# Reading a minibinder interface on the copper chaperone PCu(A)C

The target is PCu(A)C, a periplasmic copper chaperone, here from Gammaproteobacteria; the chain shown may be only one domain of it. The binder is a minibinder of 82 residues built from helices. Structures and outcomes alike are computed: every verdict on binding below rests on a model's score for a predicted interface, not on a measurement.

Target sequence: MCKVLLCTPDALECKAALCTRKLLMKIYFWKEFAAVIMLLAPLACFGESNIRVDDPWVREAPPIVKVLAAYMIIENPTSEMRILIGATATSSFNSVEIHKTVIKDGMMQMRHQPQLIIPPKSQVVLKPGSYHLMLMGSKKSLIAGDKVDLTLKFANGEEISIVAPVRKSK

Starting binder sequence: QESEEERLVKEYSEKFKEILEREEEEGMPKFFEKANKAVKEMEKKGVDKEALKEIIKILEEKFGESEAFQILAKSFKHLLKQ

The site combines a greasy strand surface with polar, charged edges. Target strands supply M107, M108 and M110, together with T101, I103, Q109 and the basic residues R59 and K104. Target loops add D105, G106, P128, G129 and K170.

In the starting model, helix 2 of the binder covers the methionines: M28 and P29 touch target M110, F31 touches target M108, and F32 spans target T101, M108, Q109 and M110. N36 contacts target M107 and M108 and hydrogen-bonds to the backbone of M108. Binder helix 4 lies along the target loops through E67, I71, K74, S75, H78 and L79, while E23 on helix 1 forms a salt bridge with target R59. Each mutant below changes one residue of the running best, which at the outset is this starting design.

## 1. F to W at position 32

Taken on its own, F to W at position 32 is predicted to disfavor binding strongly, and the starting design remains the running best. F32 sits on binder helix 2, where its ring contacts target T101, M108, Q109 and M110. With W32 the model finds no dependable placement for the binder, so there are no new contacts to compare. Both side chains are aromatic, but tryptophan is larger; a likely reason for the loss is that this part of the site has no room for the extra bulk.

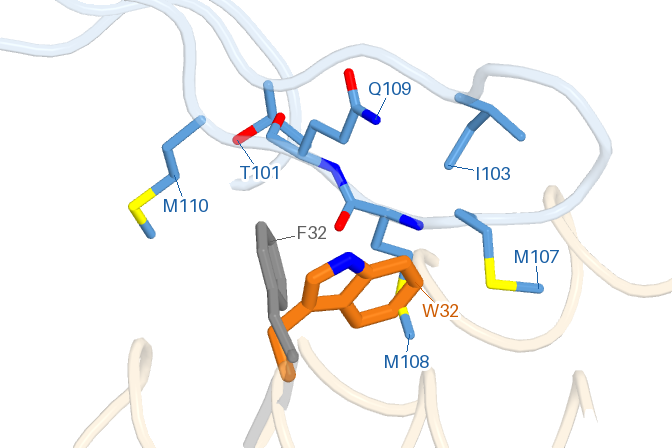
Close-up of F to W at position 32, laid onto the earlier design's pose, with the old side chain in gray, the new one in orange and target residues T101, I103, M107, M108, Q109 and M110 in blue. Only one of the repeated predictions is pictured each time, with dashes for its possible hydrogen bonds; the text counts only contacts that most of the models share.

## 2. M to I at position 28

For the mutation M to I at position 28, the predicted binding call is weakened relative to the running best, so M28 stays. This residue, on binder helix 2, touches target M110, and I28 still does. The contact survives in kind, yet the prediction drops. Isoleucine is as nonpolar as methionine but shorter and branched, so it perhaps covers the target methionine less well.

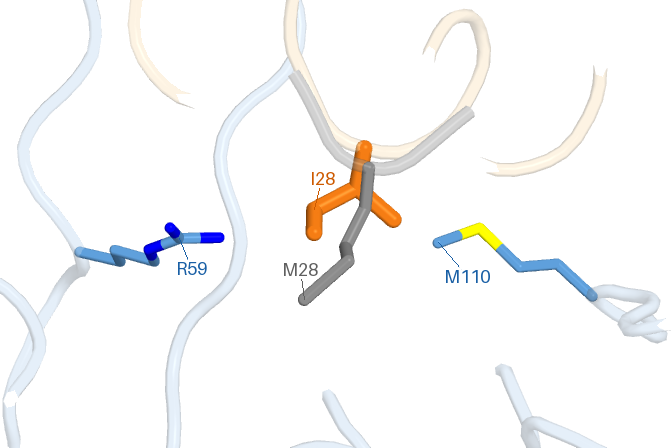
Close-up of M to I at position 28, with target residues R59 and M110.

## 3. H to N at position 78

H to N at position 78 in the binder is predicted to strengthen binding to the target, and the mutation is carried forward. H78, on helix 4, contacts target I103, D105 and G106 and hydrogen-bonds to the backbone of G106. N78 keeps the contact with target I103 and hydrogen-bonds to the backbone of both D105 and G106. Nearby, binder S75 gains a contact with target M108. The smaller, still polar asparagine plausibly suits this loop better than the histidine ring, trading some surface contact for an added hydrogen bond.

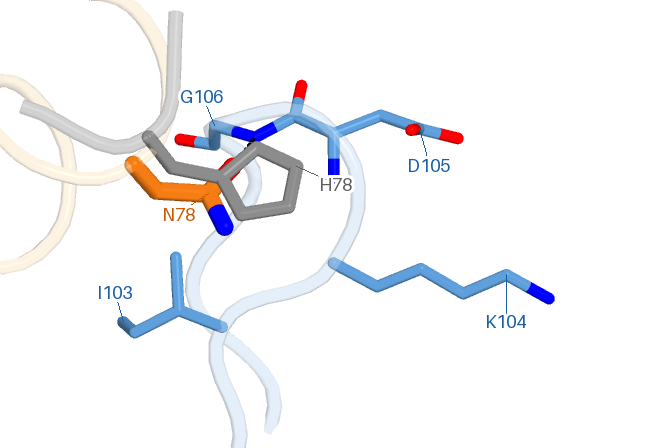
Close-up of H to N at position 78, with target residues I103, K104, D105 and G106.

## 4. N to Q at position 36

Set against the running best, which now carries N78, the mutant with N to Q at position 36 is predicted to be far worse. N36 stays. On binder helix 2, N36 touches target M107 and M108 and its side chain hydrogen-bonds to the backbone of M108. Glutamine carries the same amide group on a longer side chain, yet the model no longer places the binder with any confidence. The extra length is the probable culprit, since the chemistry is otherwise alike.

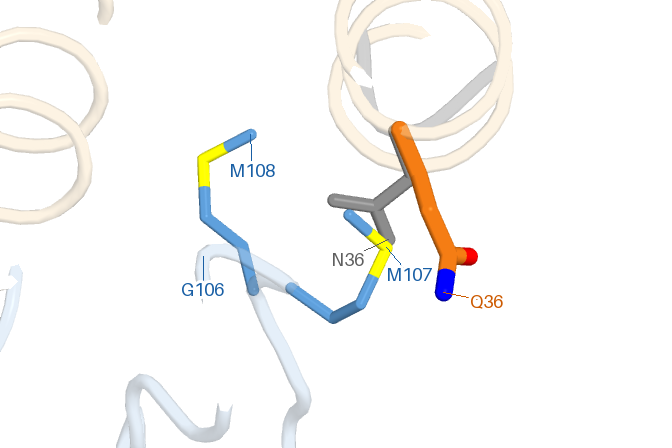
Close-up of N to Q at position 36, laid onto the earlier design's pose, with target residues G106, M107 and M108.

## 5. I to E at position 56

In comparison to the running best, the binder carrying I to E at position 56 shows about the same predicted affinity for the target. The mutation is not carried forward. Position 56 lies on binder helix 3 and has no steady contact with the target, either as isoleucine or as glutamate. Swapping a nonpolar side chain for a charged one therefore has little at the interface to disturb, which fits the flat result.

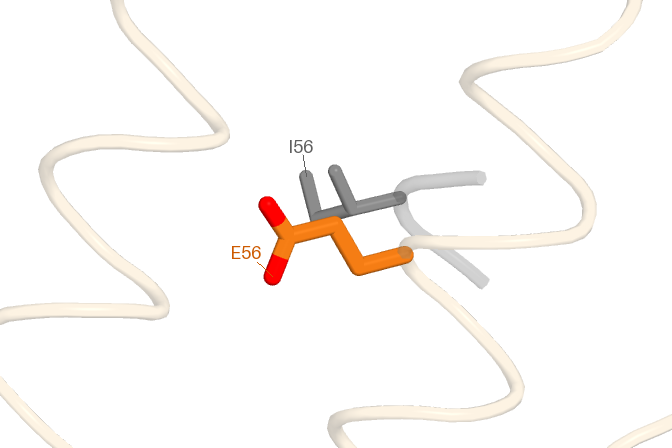
Close-up of I to E at position 56, where no target residue is close enough to be drawn.

## 6. N to W at position 36

If this binder is edited by N to W at position 36, it is predicted to bind the target far less strongly, and asparagine is kept. N36 contributes its contacts with target M107 and M108 and the hydrogen bond to the M108 backbone. W36 yields no reliable pose in which to look for replacements. Tryptophan is much bulkier than asparagine and lacks its amide, so it probably neither fits the space nor restores the polar contact.

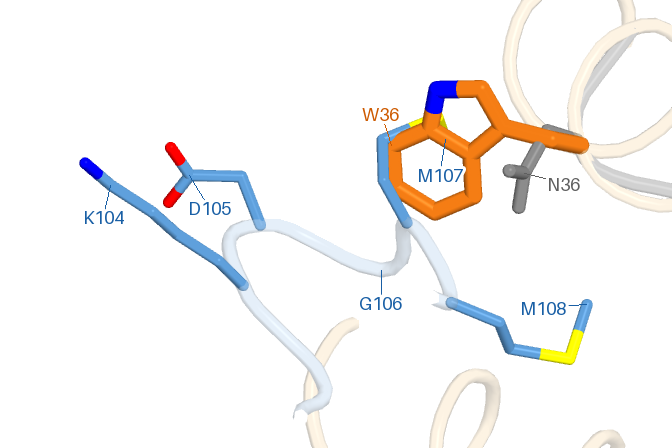
Close-up of N to W at position 36, laid onto the earlier design's pose, with target residues K104, D105, G106, M107 and M108.

## 7. E to V at position 24

Taken on its own, E to V at position 24 appears, in the predictions, to disfavor binding by a large margin; E24 is retained. This glutamate is on binder helix 1 and makes only marginal contact with target R59, P62 and S169. With V24 the modelled complex loses its definition. Valine removes a negative charge near the basic target R59, which may contribute, but such light contacts do not explain so large a loss.

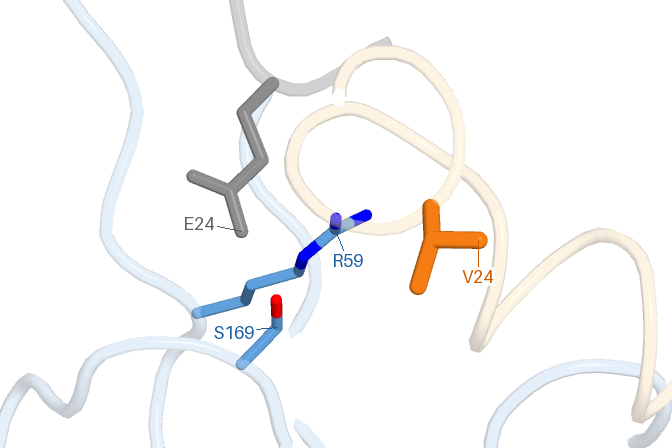
Close-up of E to V at position 24, laid onto the earlier design's pose, with target residues R59 and S169.

## 8. P to E at position 29

For the mutation P to E at position 29, the predicted binding call is essentially unchanged relative to the running best, and P29 stays in the design. Proline at this point of binder helix 2 touches target M110; glutamate has no steady contact with the target. Losing the contact without a predicted penalty suggests that it contributes little, and that a charged side chain is tolerated here.

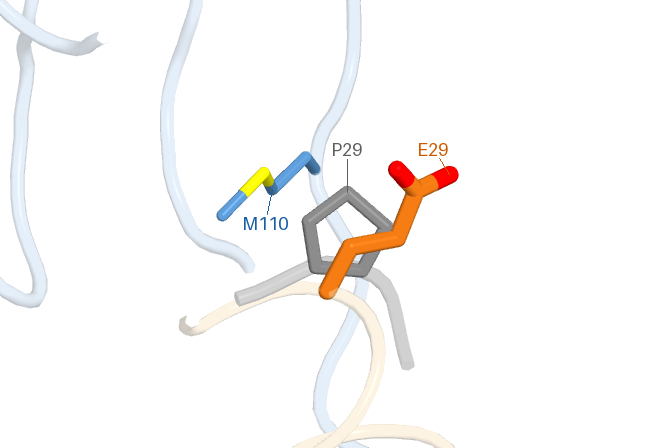
Close-up of P to E at position 29, with target residue M110.

## 9. I to F at position 71

I to F at position 71 in the binder is predicted to weaken binding to the target severely, so the running best keeps I71. On helix 4, I71 contacts target M108, P128 and G129. F71 holds on to P128 and G129 and reaches target T101, but gives up M108; binder F32 also loses its contact with target Q109. Both side chains are nonpolar, so size is the likelier problem: the larger ring appears to disturb the neighboring packing.

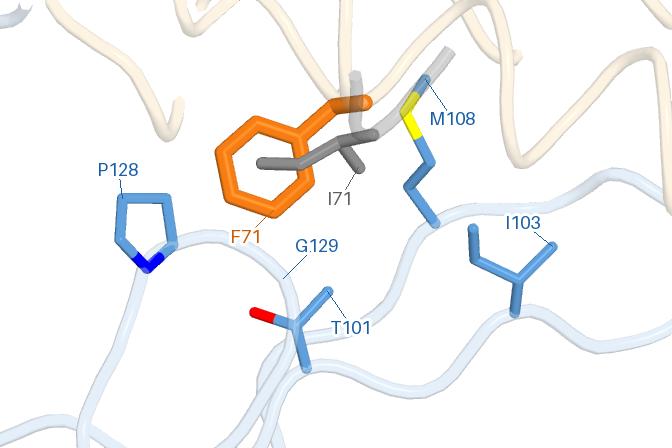
Close-up of I to F at position 71, with target residues T101, I103, M108, P128 and G129.

## 10. N to V at position 36

Set against the running best, the mutant with N to V at position 36 is predicted to be far worse, and N36 is again retained. The asparagine touches target M107 and M108 and bonds to the backbone of M108. Valine is nonpolar, which might seem to suit two methionines, but the model offers no trustworthy pose for it. Its side chain cannot form the hydrogen bond, a plausible reason for the loss.

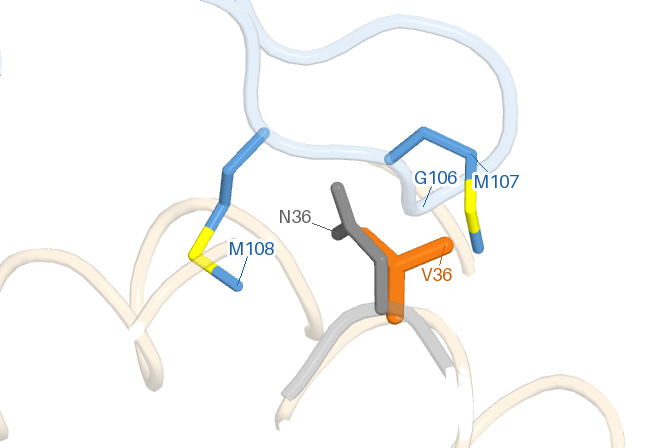
Close-up of N to V at position 36, laid onto the earlier design's pose, with target residues G106, M107 and M108.

## 11. N to T at position 78

In comparison to the running best, the binder carrying N to T at position 78 shows about the same predicted affinity for the target. N78 is kept. T78, on helix 4, maintains the contact with target I103 and the hydrogen bond to the backbone of G106, but not the one to the backbone of D105. Binder S75 meanwhile gains a contact with target G106. Threonine is also small and able to hydrogen-bond, which may be why it serves about as well as asparagine.

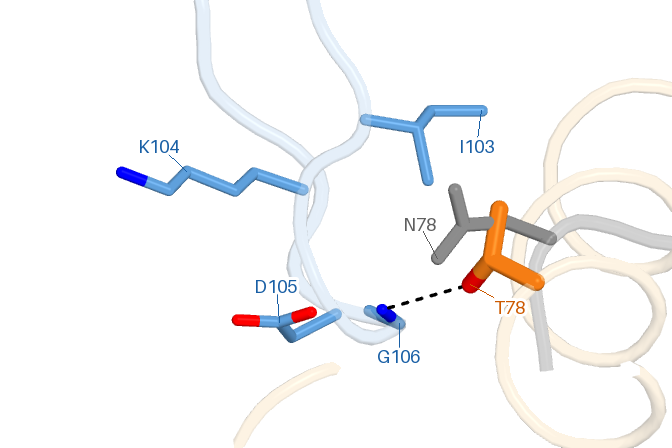
Close-up of N to T at position 78, with target residues I103, K104, D105 and G106.

## 12. E to K at position 43

If this binder is edited by E to K at position 43, it is predicted to bind the target more strongly, and K43 joins N78 in the running best. E43, on helix 2, has no steady contact with the target, whereas K43 hydrogen-bonds to the backbone of target D105. Elsewhere, binder E67 gains a contact and a backbone-to-backbone hydrogen bond with target K170, S75 gains a contact with target G106, and P29 loses target M110. A positive charge near acidic D105 is a reasonable explanation, though the other shifts may share in the gain.

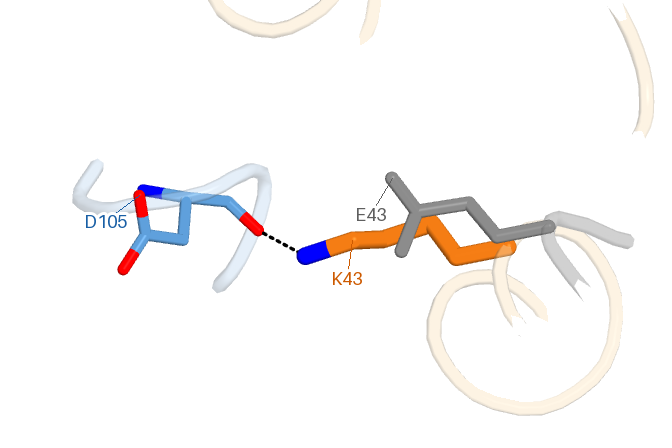
Close-up of E to K at position 43, with target residue D105.

## 13. M to D at position 28

Taken on its own, M to D at position 28 is predicted to disfavor binding strongly, and methionine is kept. M28 contacts target M110; D28 loses that contact and only grazes target R59. Farther away, binder E67 loses its salt bridge with target R59 and both of its interactions with target K170. Aspartate is short and charged, so it is probably a poor substitute for a nonpolar side chain against a target methionine.

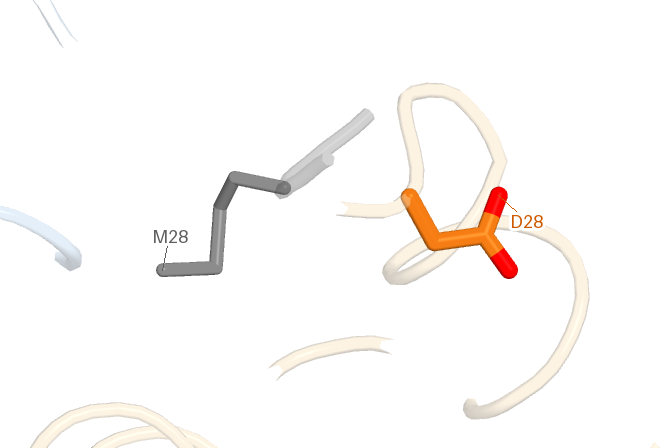
Close-up of M to D at position 28, with the old binder laid onto the new pose and no target residue close enough to be drawn.

## 14. N to A at position 36

For the mutation N to A at position 36, the predicted binding call is greatly weakened relative to the running best; N36 remains. Alanine removes most of the side chain that contacts target M107 and M108 and hydrogen-bonds to the M108 backbone. No well-defined interface is modelled for the mutant. Alanine is small enough to avoid crowding, so the loss probably reflects the missing amide group.

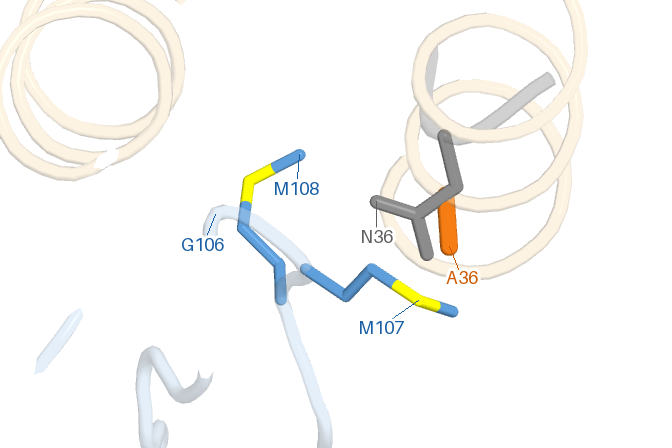
Close-up of N to A at position 36, with target residues G106, M107 and M108.

## 15. F to W at position 31

F to W at position 31 in the binder is predicted to weaken binding to the target, and F31 is kept. In the running best, F31 on helix 2 makes only slight contact with target M108. W31 makes that contact firmer, and P29 regains target M110, but binder E67 loses its salt bridge with target R59. The larger aromatic ring gains local contact, perhaps at the expense of that charged pair.

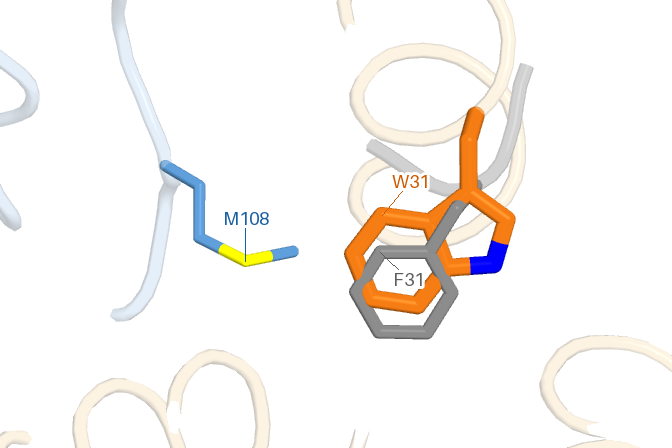
Close-up of F to W at position 31, with target residue M108.

## 16. E to L at position 23

Set against the running best, the mutant with E to L at position 23 is predicted to be far worse, so E23 is retained. On helix 1, E23 forms a salt bridge with target R59; L23 has only a fleeting contact with it. Binder K74 also loses its hydrogen bond to the backbone of target G129. Leucine cannot pair with a positive charge, which likely accounts for at least part of the loss.

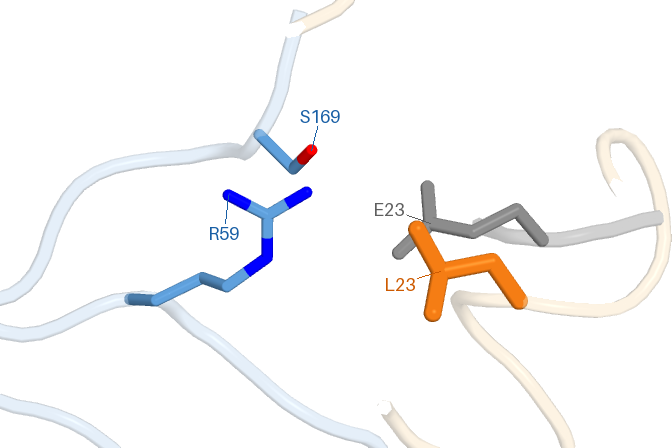
Close-up of E to L at position 23, with target residues R59 and S169.

## 17. E to I at position 65

In comparison to the running best, the binder carrying E to I at position 65 shows a loss of predicted affinity for the target, and the mutation is not carried forward. Position 65 is in a binder loop and makes faint contact with target K170 in either form. Binder K74 gains a contact with target I103, but E67 loses its contact and backbone-to-backbone hydrogen bond with target K170. Removing a negative charge near this lysine may be unfavorable.

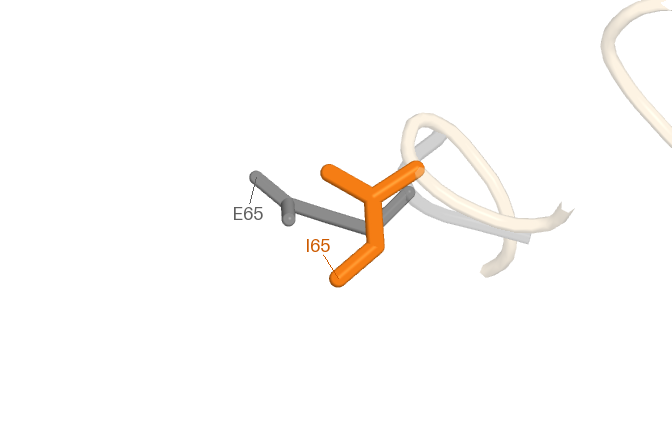
Close-up of E to I at position 65, where no target residue is close enough to be drawn.

## The final design

The overall best is the starting design with H to N at position 78 and E to K at position 43. It is predicted to bind far better than the start, and its modelled interface is well defined.

Final binder sequence: QESEEERLVKEYSEKFKEILEREEEEGMPKFFEKANKAVKEMKKKGVDKEALKEIIKILEEKFGESEAFQILAKSFKNLLKQ

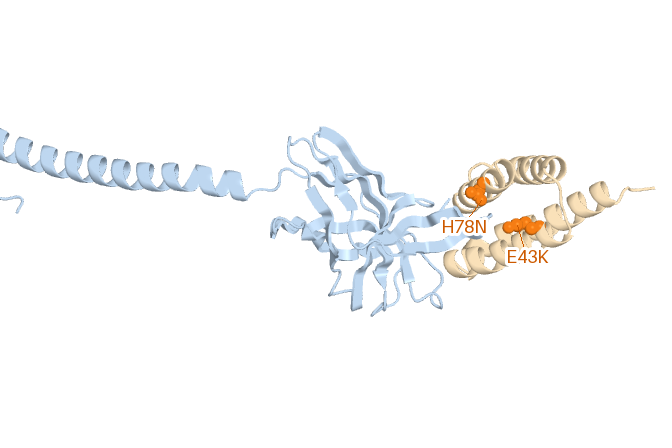
The whole final complex, with the target in pale blue, the binder in pale orange and the side chains that differ from the start shown as orange spheres.

## What this target wants from a binder

The predictions favor a close-fitting nonpolar patch over the target methionines, framed by well-placed polar and charged groups. Position 36 is the most sensitive tested: glutamine, tryptophan, valine and alanine all fare far worse than asparagine, which suggests a need for both its amide and its size. Beside it, position 32 favors phenylalanine over tryptophan, position 28 favors methionine over isoleucine and especially aspartate, and position 71 favors isoleucine over phenylalanine. Added bulk is best avoided at 32 and 71, and also at 31, where tryptophan is predicted to be worse despite firmer contact.

Around the edges, charge matters. The predictions favor glutamate at position 23, facing target R59, and at positions 24 and 65, although the contacts of those last two are too light to explain their effects fully. Lysine is favored over glutamate at position 43, near target D105. At position 78, a small side chain that can hydrogen-bond to the target's D105–G106 loop is favored: asparagine improves on histidine, and threonine does about as well as asparagine.

Positions 29 and 56 appear tolerant of glutamate, which leaves them freer for other design needs. Binder residues V39, K40, E67, K74, S75 and L79 also line the modelled interface, but none was mutated, so their individual importance remains open.